Designing a nanobody against a PaaI family thioesterase

The starting design was a 112-residue nanobody, modelled against a PaaI family thioesterase from Actinomycetes.

Target: MTRRPHRPGYEGCYACGADAVGGLRVRVVGDGPDGLVANARLGTSHQGAPGIAHGGIVAAVLDEVISLTLWRVLDRPCVTRRLEVDFLAPVPIGRDVELRAQCTETQGRKVRARAEALFDGQVRARADGLFIEVPEHHFTHHRG

Starting nanobody: EVQLVESGGGLVQAGGSLRLSCVASGISIRYMNLAWYRQPPGNERDWVATIVGKSTNYADSVKGRFTVSRDNAKNTLYLQMNSLEPEDTATYYCWDDDFEIWGQGTLVTVSS

Modelled complex:
């Protein structure tokens, strides 16, 4: 039996990834050649057409895997300034969808990054975005 | 199967030090959001420390005395506890927030 424990100061921290989008959870599952590997398993509350994830939800998971990668791999906590998404093929509901991201360019506090959602050996969606680096204590107000 | 196993607990005199280990199997902890919690006798589990990426955070009651770290090569999370007080007596648990799993716990008893 597993329960998520309470952690002071994390309730509103969107960089932490907890339940920020109606129960949507991007889970870090390991390492890959470009950094971390994450999964999402979307449910019926996230669908657009039957069995297919809503485009806005796909965008949210791509944004989240970028944020996780910038923070946990590169130590660059960021906020999203702009996100462009190509919807290339359907992202299924009820299946594990692999997520990967990488930083493509940095210039001062500006960070450009790319992410892909993969299923069944195919890139189903791709995001490119512009992100702004912020201080880490921006998210951990109650850090002792 | 993903598992976390704590070790290193025991009896220690007040003012002493102890290092706890949490060995993970079935997952790589390199990029995971990891934490230590403790459950004093007769109480609920309390957050102690978190490590994710290069970021560490501590409960006020342990700040300056405890240090969380990880060794990616050994796939192990550590808690270095210095200047121990009787109030630190508890079962200590490691927690992986990404997989939402607990270890089985290791008991630390600090005698006055």
């Amino acid at each position: 039996m597993t329960r998520r424990p309470h952690r002071p100061g994390y309730e509103g921290c969107y960089a932490c990834g907890a339940d920020a989008v109606g129960g949507l959870r991007v889970r870090v599952v390991g390492d890959g050649p470009d950094g971390l590997v994450a999964n999402a398993r979307l449910g019926t509350s996230h669908q657009g057409a039957p069995g297919i994830a809503h485009g806005g939800i796909v965008a949210a998971v791509l944004d989240e895997v970028i944020s996780l990668t910038l923070w946990r791999v590169l130590d660059r906590p960021c906020v999203t300034r702009r996100l462009e998404v190509d919807f290339l093929a359907p992202v299924p509901i009820g299946r594990d969808v692999e997520l990967r991201a990488q930083c493509t360019e940095t210039q001062g506090r500006k960070v450009r990054a790319r992410a892909e959602a993969l299923f069944d050996g195919q890139v189903r969606a791709r995001a490119d975005g512009l992100f702004i680096e912020v201080p880490e204590h921006h998210f951990t107000h109650h850090r002792g | 199967e993903v598992q976390l196993v704590e070790s290193g607990g025991g009896l220690v005199q007040a003012g002493g030090s102890l290092r706890l280990s949490c060995v993970a199997s079935g997952i790589s902890i390199r990029y995971m959001n990891l934490a230590w919690y403790r459950q004093p006798p007769g109480n609920e589990r309390d957050w102690v420390a978190t490590i994710v990426g290069k970021s560490t955070n501590y409960a006020d009651s342990v700040k300056g005395r405890f240090t969380v770290s990880r060794d990616n090569a050994k796939n192990t999370l550590y808690l270095q506890m210095n200047s121990l007080e009787p109030e630190d007596t508890a079962t200590y648990y490691c927690w992986d927030d990404d997989f939402e799993i607990w270890g089985q716990g290791t008991l630390v008893t600090v005698s006055s």

All structures and outcomes here were computed predictions, untested by experiment. Numbering runs sequentially along each chain, not by an antibody scheme.

The nanobody's CDR1 lay against the target's strand residues Val28, Val29, Asp31 and Leu36. CDR2 reached the target's Trp71, Arg72 and Glu136, while acidic CDR3 residues paired with its Arg4, Arg25 and Arg72. The framework residues Tyr37 and Trp102 rested on the target's Pro5. This was the first working design, the best so far, on which each candidate was built and against which it was judged. All substitutions were in the nanobody.

1. The first candidate changed serine 55 to valine in CDR2 and aspartate 97 to glutamine in CDR3. The serine had hydrogen-bonded to target Glu136, and the aspartate had formed a salt bridge with target Arg4. The modelled interaction got far weaker, and no reliable pose emerged. Losing both a hydroxyl and a charge probably left those partners unsatisfied.

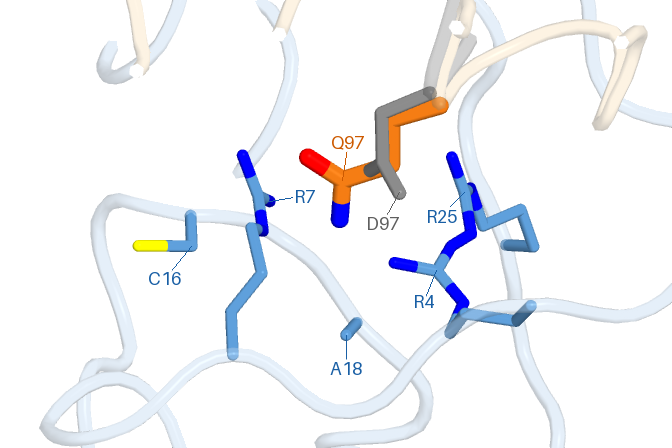
Aspartate 97 to glutamine, overlaid on the earlier pose near target Arg4 and Arg25, with the old side chain gray, the new orange and the target blue. Here and below, any dashes link polar atoms that lie close in one sampled model; the text follows the consensus of the predictions, so the two can differ.

2. Next came valine 52 to isoleucine, threonine 56 to arginine and aspartate 98 to tryptophan. Val52 had packed against target Trp71 and Arg72, Thr56 had no lasting contact, and Asp98 had paired with target Arg72. The predicted effect was strongly negative. The nanobody could not be placed with confidence, perhaps because a bulky neutral ring could not replace the salt bridge.

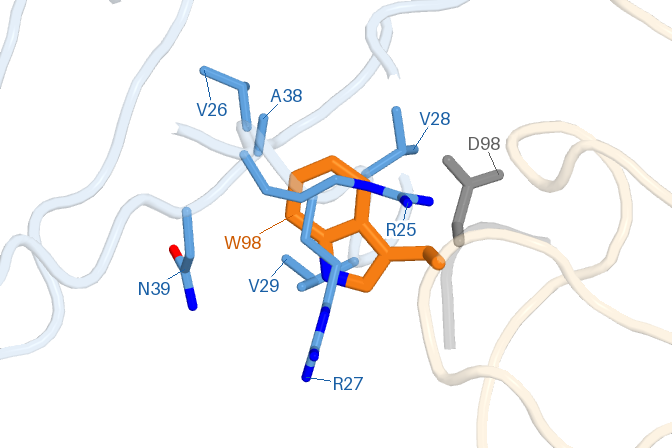
Aspartate 98 to tryptophan, overlaid near target Arg27, Val28 and Val29.

3. This candidate combined asparagine 33 to leucine, glycine 53 to isoleucine and serine 55 to phenylalanine. Asn33 and Gly53 had only grazed target Arg72, while Ser55 had bonded to target Glu136. It was far inferior by the score and had no dependable pose. Large hydrophobic groups may have suited this charged surface poorly.

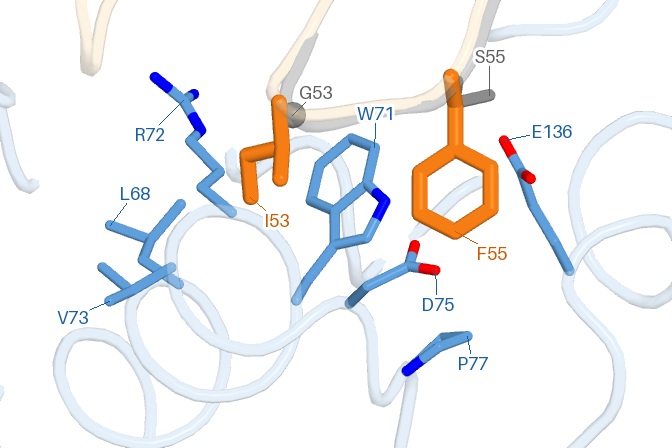
Serine 55 to phenylalanine and glycine 53 to isoleucine, overlaid near target Trp71, Arg72 and Glu136.

4. The substitutions were serine 55 to arginine and glutamate 100 to isoleucine. Ser55 had bonded to target Glu136, and Glu100, in CDR3, had formed salt bridges with target Arg4 and Arg25. The modelled interface improved, and this became the working design. Arg55 paired with target Asp75 and Glu136, lay against Trp71 and Pro77, and hydrogen-bonded to the Trp71 backbone. Ile100 packed against target Thr2 and Arg4, while the nanobody's Val52 lost touch with Trp71. A long cation reaching two acids plausibly helped, although neither substitution was tested alone.

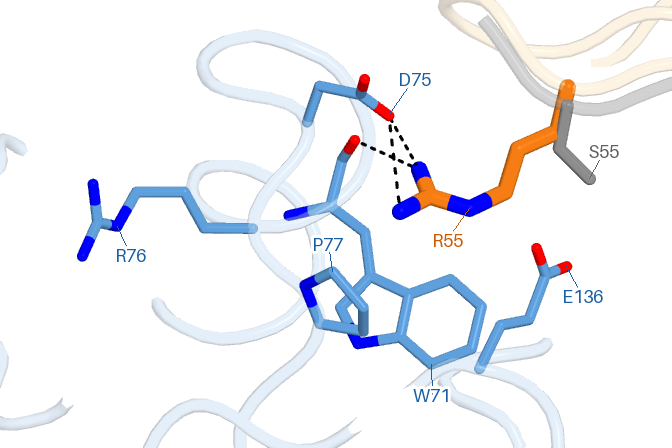
Serine 55 to arginine beside target Trp71, Asp75, Pro77 and Glu136.

5. Two changes followed, tyrosine 31 to tryptophan in CDR1 and lysine 54 to arginine in CDR2. Tyr31 had packed against target Asp31, Gly35, Leu36 and Val73, and Lys54 had originally lain against target Asp75. The pair was predicted to impair binding severely, leaving the pose uncertain. Both changes were conservative, and the contacts did not explain the loss.

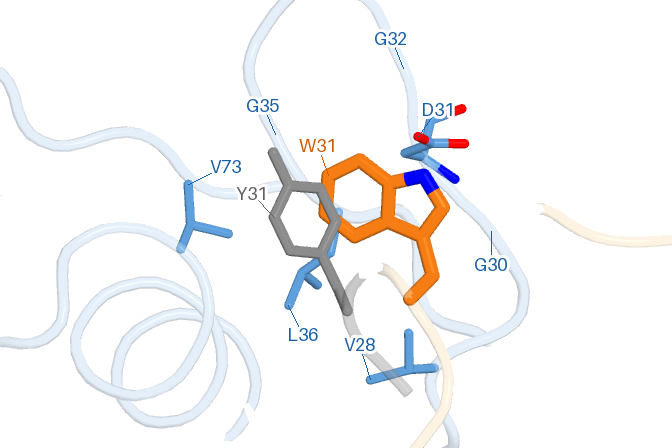
Tyrosine 31 to tryptophan, overlaid near target Asp31, Leu36 and Val73.

6. This candidate carried serine 28 to asparagine, glycine 53 to methionine and aspartate 98 to threonine. Ser28 had hydrogen-bonded to target Asp31, Gly53 had brushed target Arg72, and Asp98 had paired with that arginine. The modelled interface deteriorated sharply, with no settled arrangement. Removing the charge or crowding the glycine site could each have been responsible.

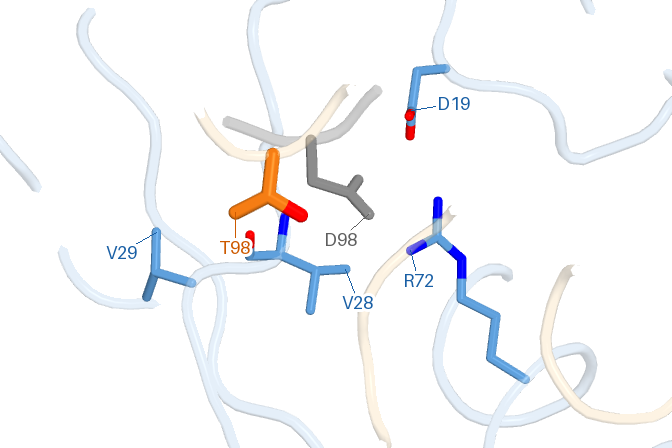
Aspartate 98 to threonine, overlaid near target Val28, Val29 and Arg72.

7. CDR3 received aspartate 97 to alanine, aspartate 98 to glutamate and isoleucine 100 to leucine. The aspartates had paired with target Arg4 and Arg72 respectively, and Ile100 had touched target Thr2 and Arg4. By the score, the candidate was much inferior, and its placement was unreliable. Alanine could not keep the Arg4 salt bridge, and glutamate, though still acidic, may have been too long.

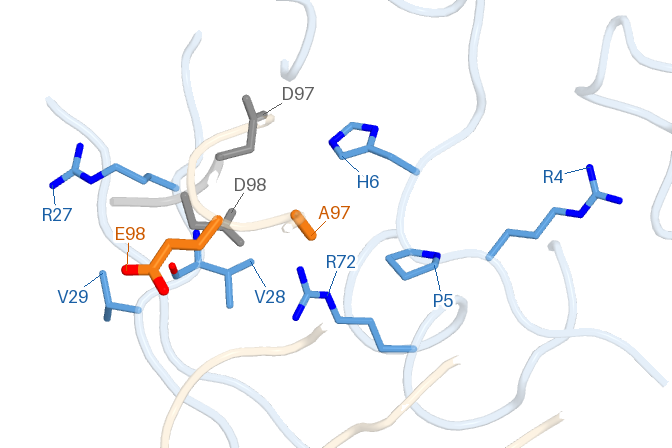
Aspartate 98 to glutamate and aspartate 97 to alanine near target Arg4, Val28 and Arg72.

8. Here the changes were tyrosine 31 to asparagine and aspartate 98 to serine. The tyrosine had covered target Leu36 and Val73, and the aspartate had paired with target Arg72. The modelled interaction became much weaker, without a credible pose. Small polar residues presumably supplied neither the ring's packing nor the acid's charge.

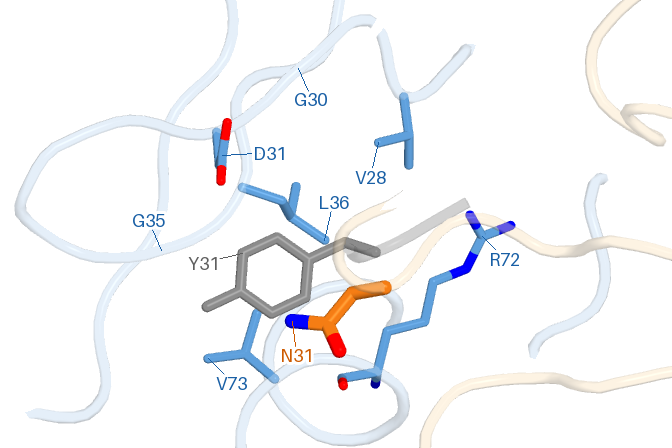
Tyrosine 31 to asparagine, overlaid near target Asp31, Leu36 and Val73.

9. CDR2 took valine 52 to threonine, glycine 53 to threonine and arginine 55 to lysine. The first two had lain beside target Arg72, while Arg55 had bridged target Asp75 and Glu136. A large negative effect was predicted, and no clear pose was found. Lysine kept the charge but lacked arginine's broad hydrogen-bonding group, though either threonine might also have been to blame.

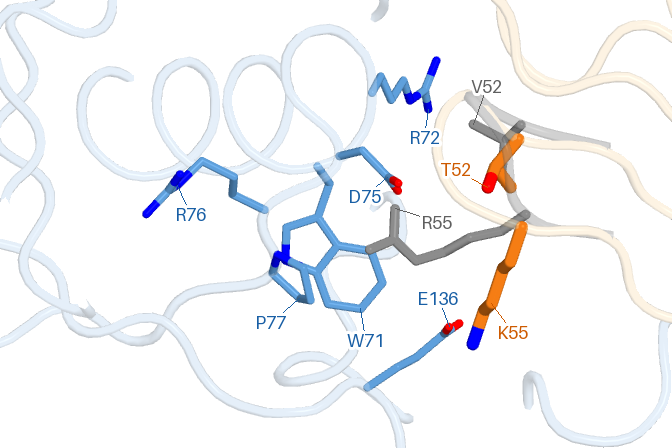
Arginine 55 to lysine and valine 52 to threonine, overlaid near target Arg72, Asp75 and Glu136.

10. CDR1 received isoleucine 29 to leucine, tyrosine 31 to tryptophan and asparagine 33 to methionine. Ile29 had no persistent contact, Tyr31 had covered target Leu36 and Val73, and Asn33 had hydrogen-bonded to target Arg7. The set was predicted to improve binding and was carried forward as the working design. Trp31 kept that packing, added packing against target Arg72 and hydrogen-bonded to target Asp31, which the nanobody's Ser28 released. Met33 reached target Tyr10 and Cys16, the nanobody's Thr50 also met Tyr10, and Leu29 stayed clear of the target. Broader hydrophobic contact was a likely cause. Since Trp31 also appeared in candidate 5, its effect seemed to depend on the accompanying changes.

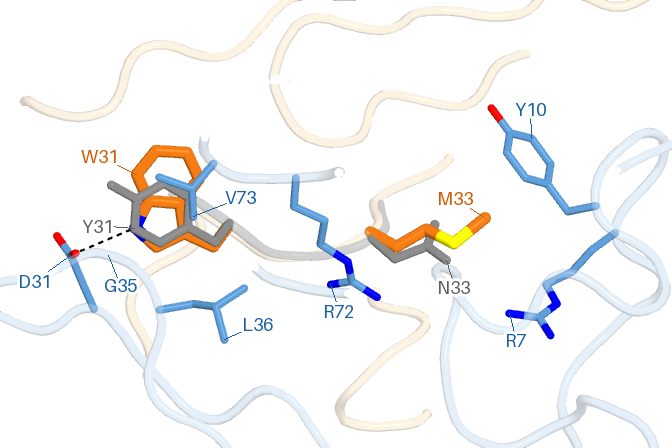
Tyrosine 31 to tryptophan and asparagine 33 to methionine near target Tyr10, Asp31, Leu36 and Val73.

11. The next set was arginine 30 to tryptophan, asparagine 57 to leucine and tryptophan 95 to phenylalanine. Arg30 had paired with target Asp31, Asn57 had skimmed target Tyr10, and Trp95 had rested on target Thr2, Arg4 and Pro5. The modelled interface deteriorated greatly, and the pose was unresolved. A lost salt bridge and a smaller ring were both plausible causes.

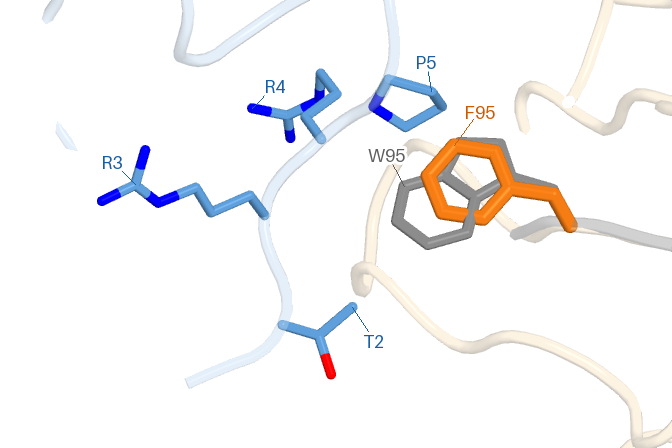
Tryptophan 95 to phenylalanine, overlaid near target Thr2, Arg4 and Pro5.

12. Neighbouring CDR1 residues changed, methionine 32 to glutamate and methionine 33 to valine. Met32 had packed against target Val28 and Val29, and Met33 against target Tyr10 and Cys16. Binding was predicted to be badly impaired, with no trustworthy pose. A charge probably suited the two valines poorly, and Val33 may have lacked reach.

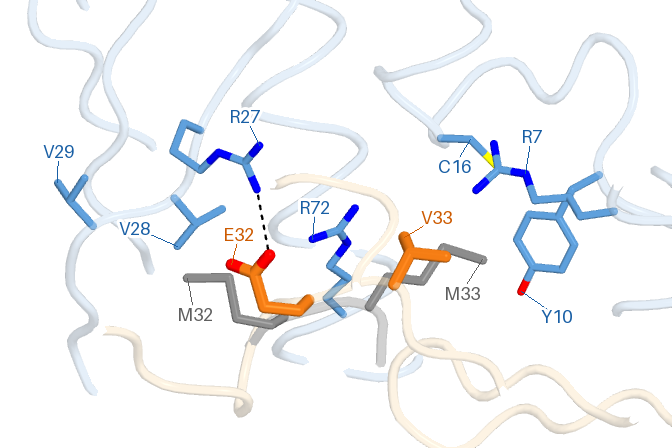
Methionine 33 to valine and methionine 32 to glutamate near target Tyr10, Cys16, Val28 and Val29.

13. This candidate joined arginine 30 to leucine, threonine 50 to proline and isoleucine 100 to serine. The old residues had contacted the target at Asp31, at Tyr10, and at Thr2 and Arg4, respectively. It proved far inferior by the score and could not be positioned reliably. Leucine could not pair with the target's Asp31, and proline may have distorted the strand entering CDR2.

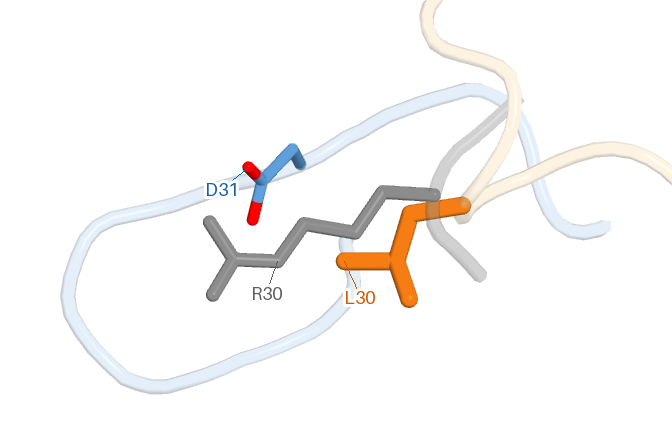
Arginine 30 to leucine, overlaid near target Asp31.

14. Then came glycine 53 to glutamate and aspartate 98 to phenylalanine. Gly53 had lightly touched target Arg72, the salt-bridge partner of Asp98. The predicted effect was heavily negative, and the pose remained doubtful. An acid at 53 apparently could not make up for the one removed at 98, or did not fit.

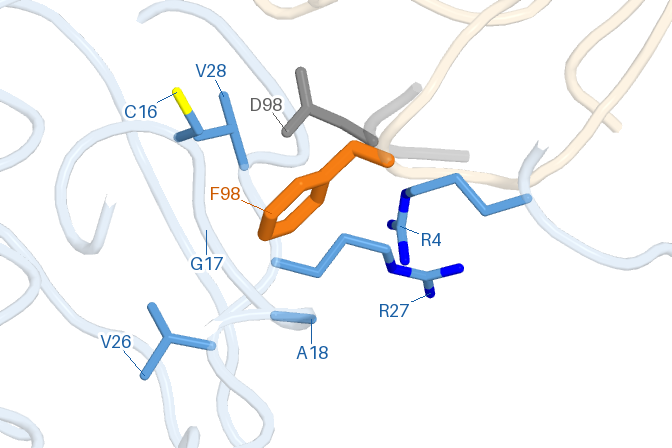
Aspartate 98 to phenylalanine, overlaid near target Arg27 and Val28.

15. The substitutions were tryptophan 31 to tyrosine, methionine 32 to lysine and isoleucine 100 to glutamate. Trp31 had hydrogen-bonded to target Asp31, Met32 had covered target Val28 and Val29, and Ile100 had touched target Thr2 and Arg4. The modelled interaction got markedly weaker. Tyr31 lost that hydrogen bond, Lys32 bonded to the target's Val28 backbone but left Val29, and Glu100 paired with target Arg25. Packing on target Arg4 also thinned. The new polar contacts seemingly did not repay these losses.

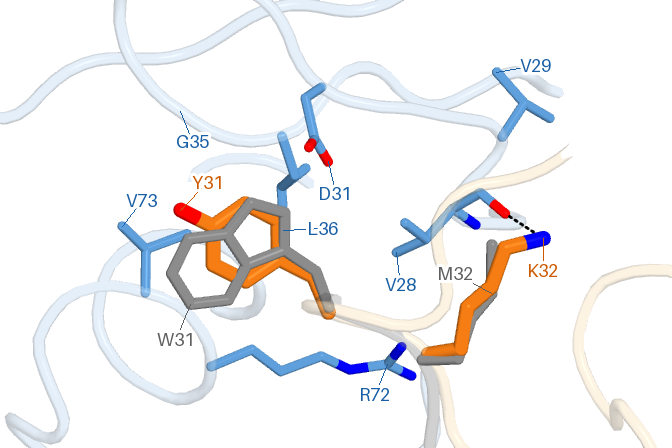
Tryptophan 31 to tyrosine and methionine 32 to lysine near target Val28, Val29 and Asp31.

16. This candidate carried methionine 32 to alanine, threonine 50 to valine and tryptophan 95 to aspartate. Met32 had covered target Val28 and Val29, Thr50 had met target Tyr10, and Trp95 had spanned target Thr2, Arg4 and Pro5. The modelled interface deteriorated substantially. Ala32 lost both valines, Val50 kept Tyr10, and Asp95 gained a salt bridge with Arg4 but left Thr2 and Pro5. Removing two large packing groups probably outweighed the added charge pair.

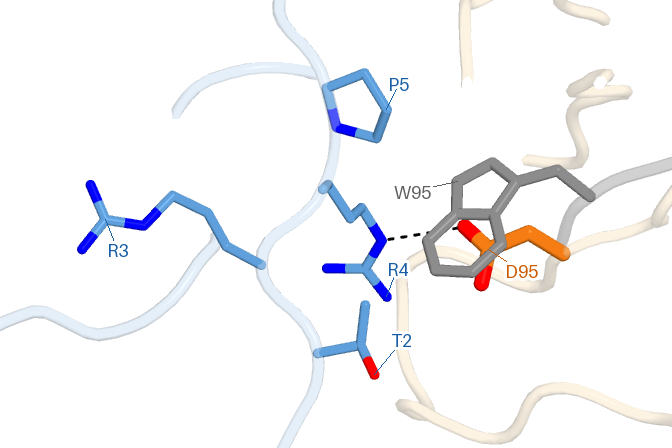
Tryptophan 95 to aspartate beside target Thr2, Arg4 and Pro5.

The best design overall was candidate 10, far superior to the start by the score and with a confidently predicted interface. It carried Leu29, Trp31, Met33, Arg55 and Ile100.

Final nanobody: EVQLVESGGGLVQAGGSLRLSCVASGISLRWMMLAWYRQPPGNERDWVATIVGKRTNYADSVKGRFTVSRDNAKNTLYLQMNSLEPEDTATYYCWDDDFIIWGQGTLVTVSS

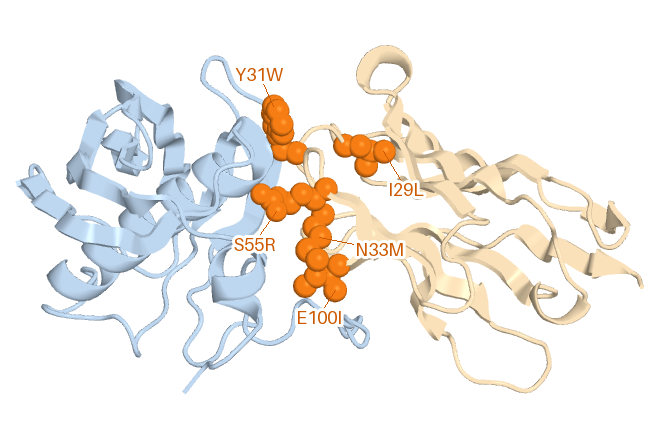
The final complex, with the target pale blue, the nanobody pale orange and the side chains that differ from the start as orange spheres.

The predictions favored large packing groups on the nanobody: Trp31 on target Leu36 and Val73, Met32 on target Val28 and Val29, Met33 on target Tyr10 and Cys16, and Trp95 and Ile100 on the target's N-terminal loop. They also favored matched charges: Arg30 for target Asp31, Arg55 for target Asp75 and Glu136, Asp97 for target Arg4 and Arg7, and Asp98 for target Arg72.

Substitutions always came in groups, so advice on single positions remained an inference. The predictions argued against replacing either CDR3 aspartate, enlarging Gly53, making position 55 hydrophobic, shrinking Trp95, or putting a small or charged residue at position 32.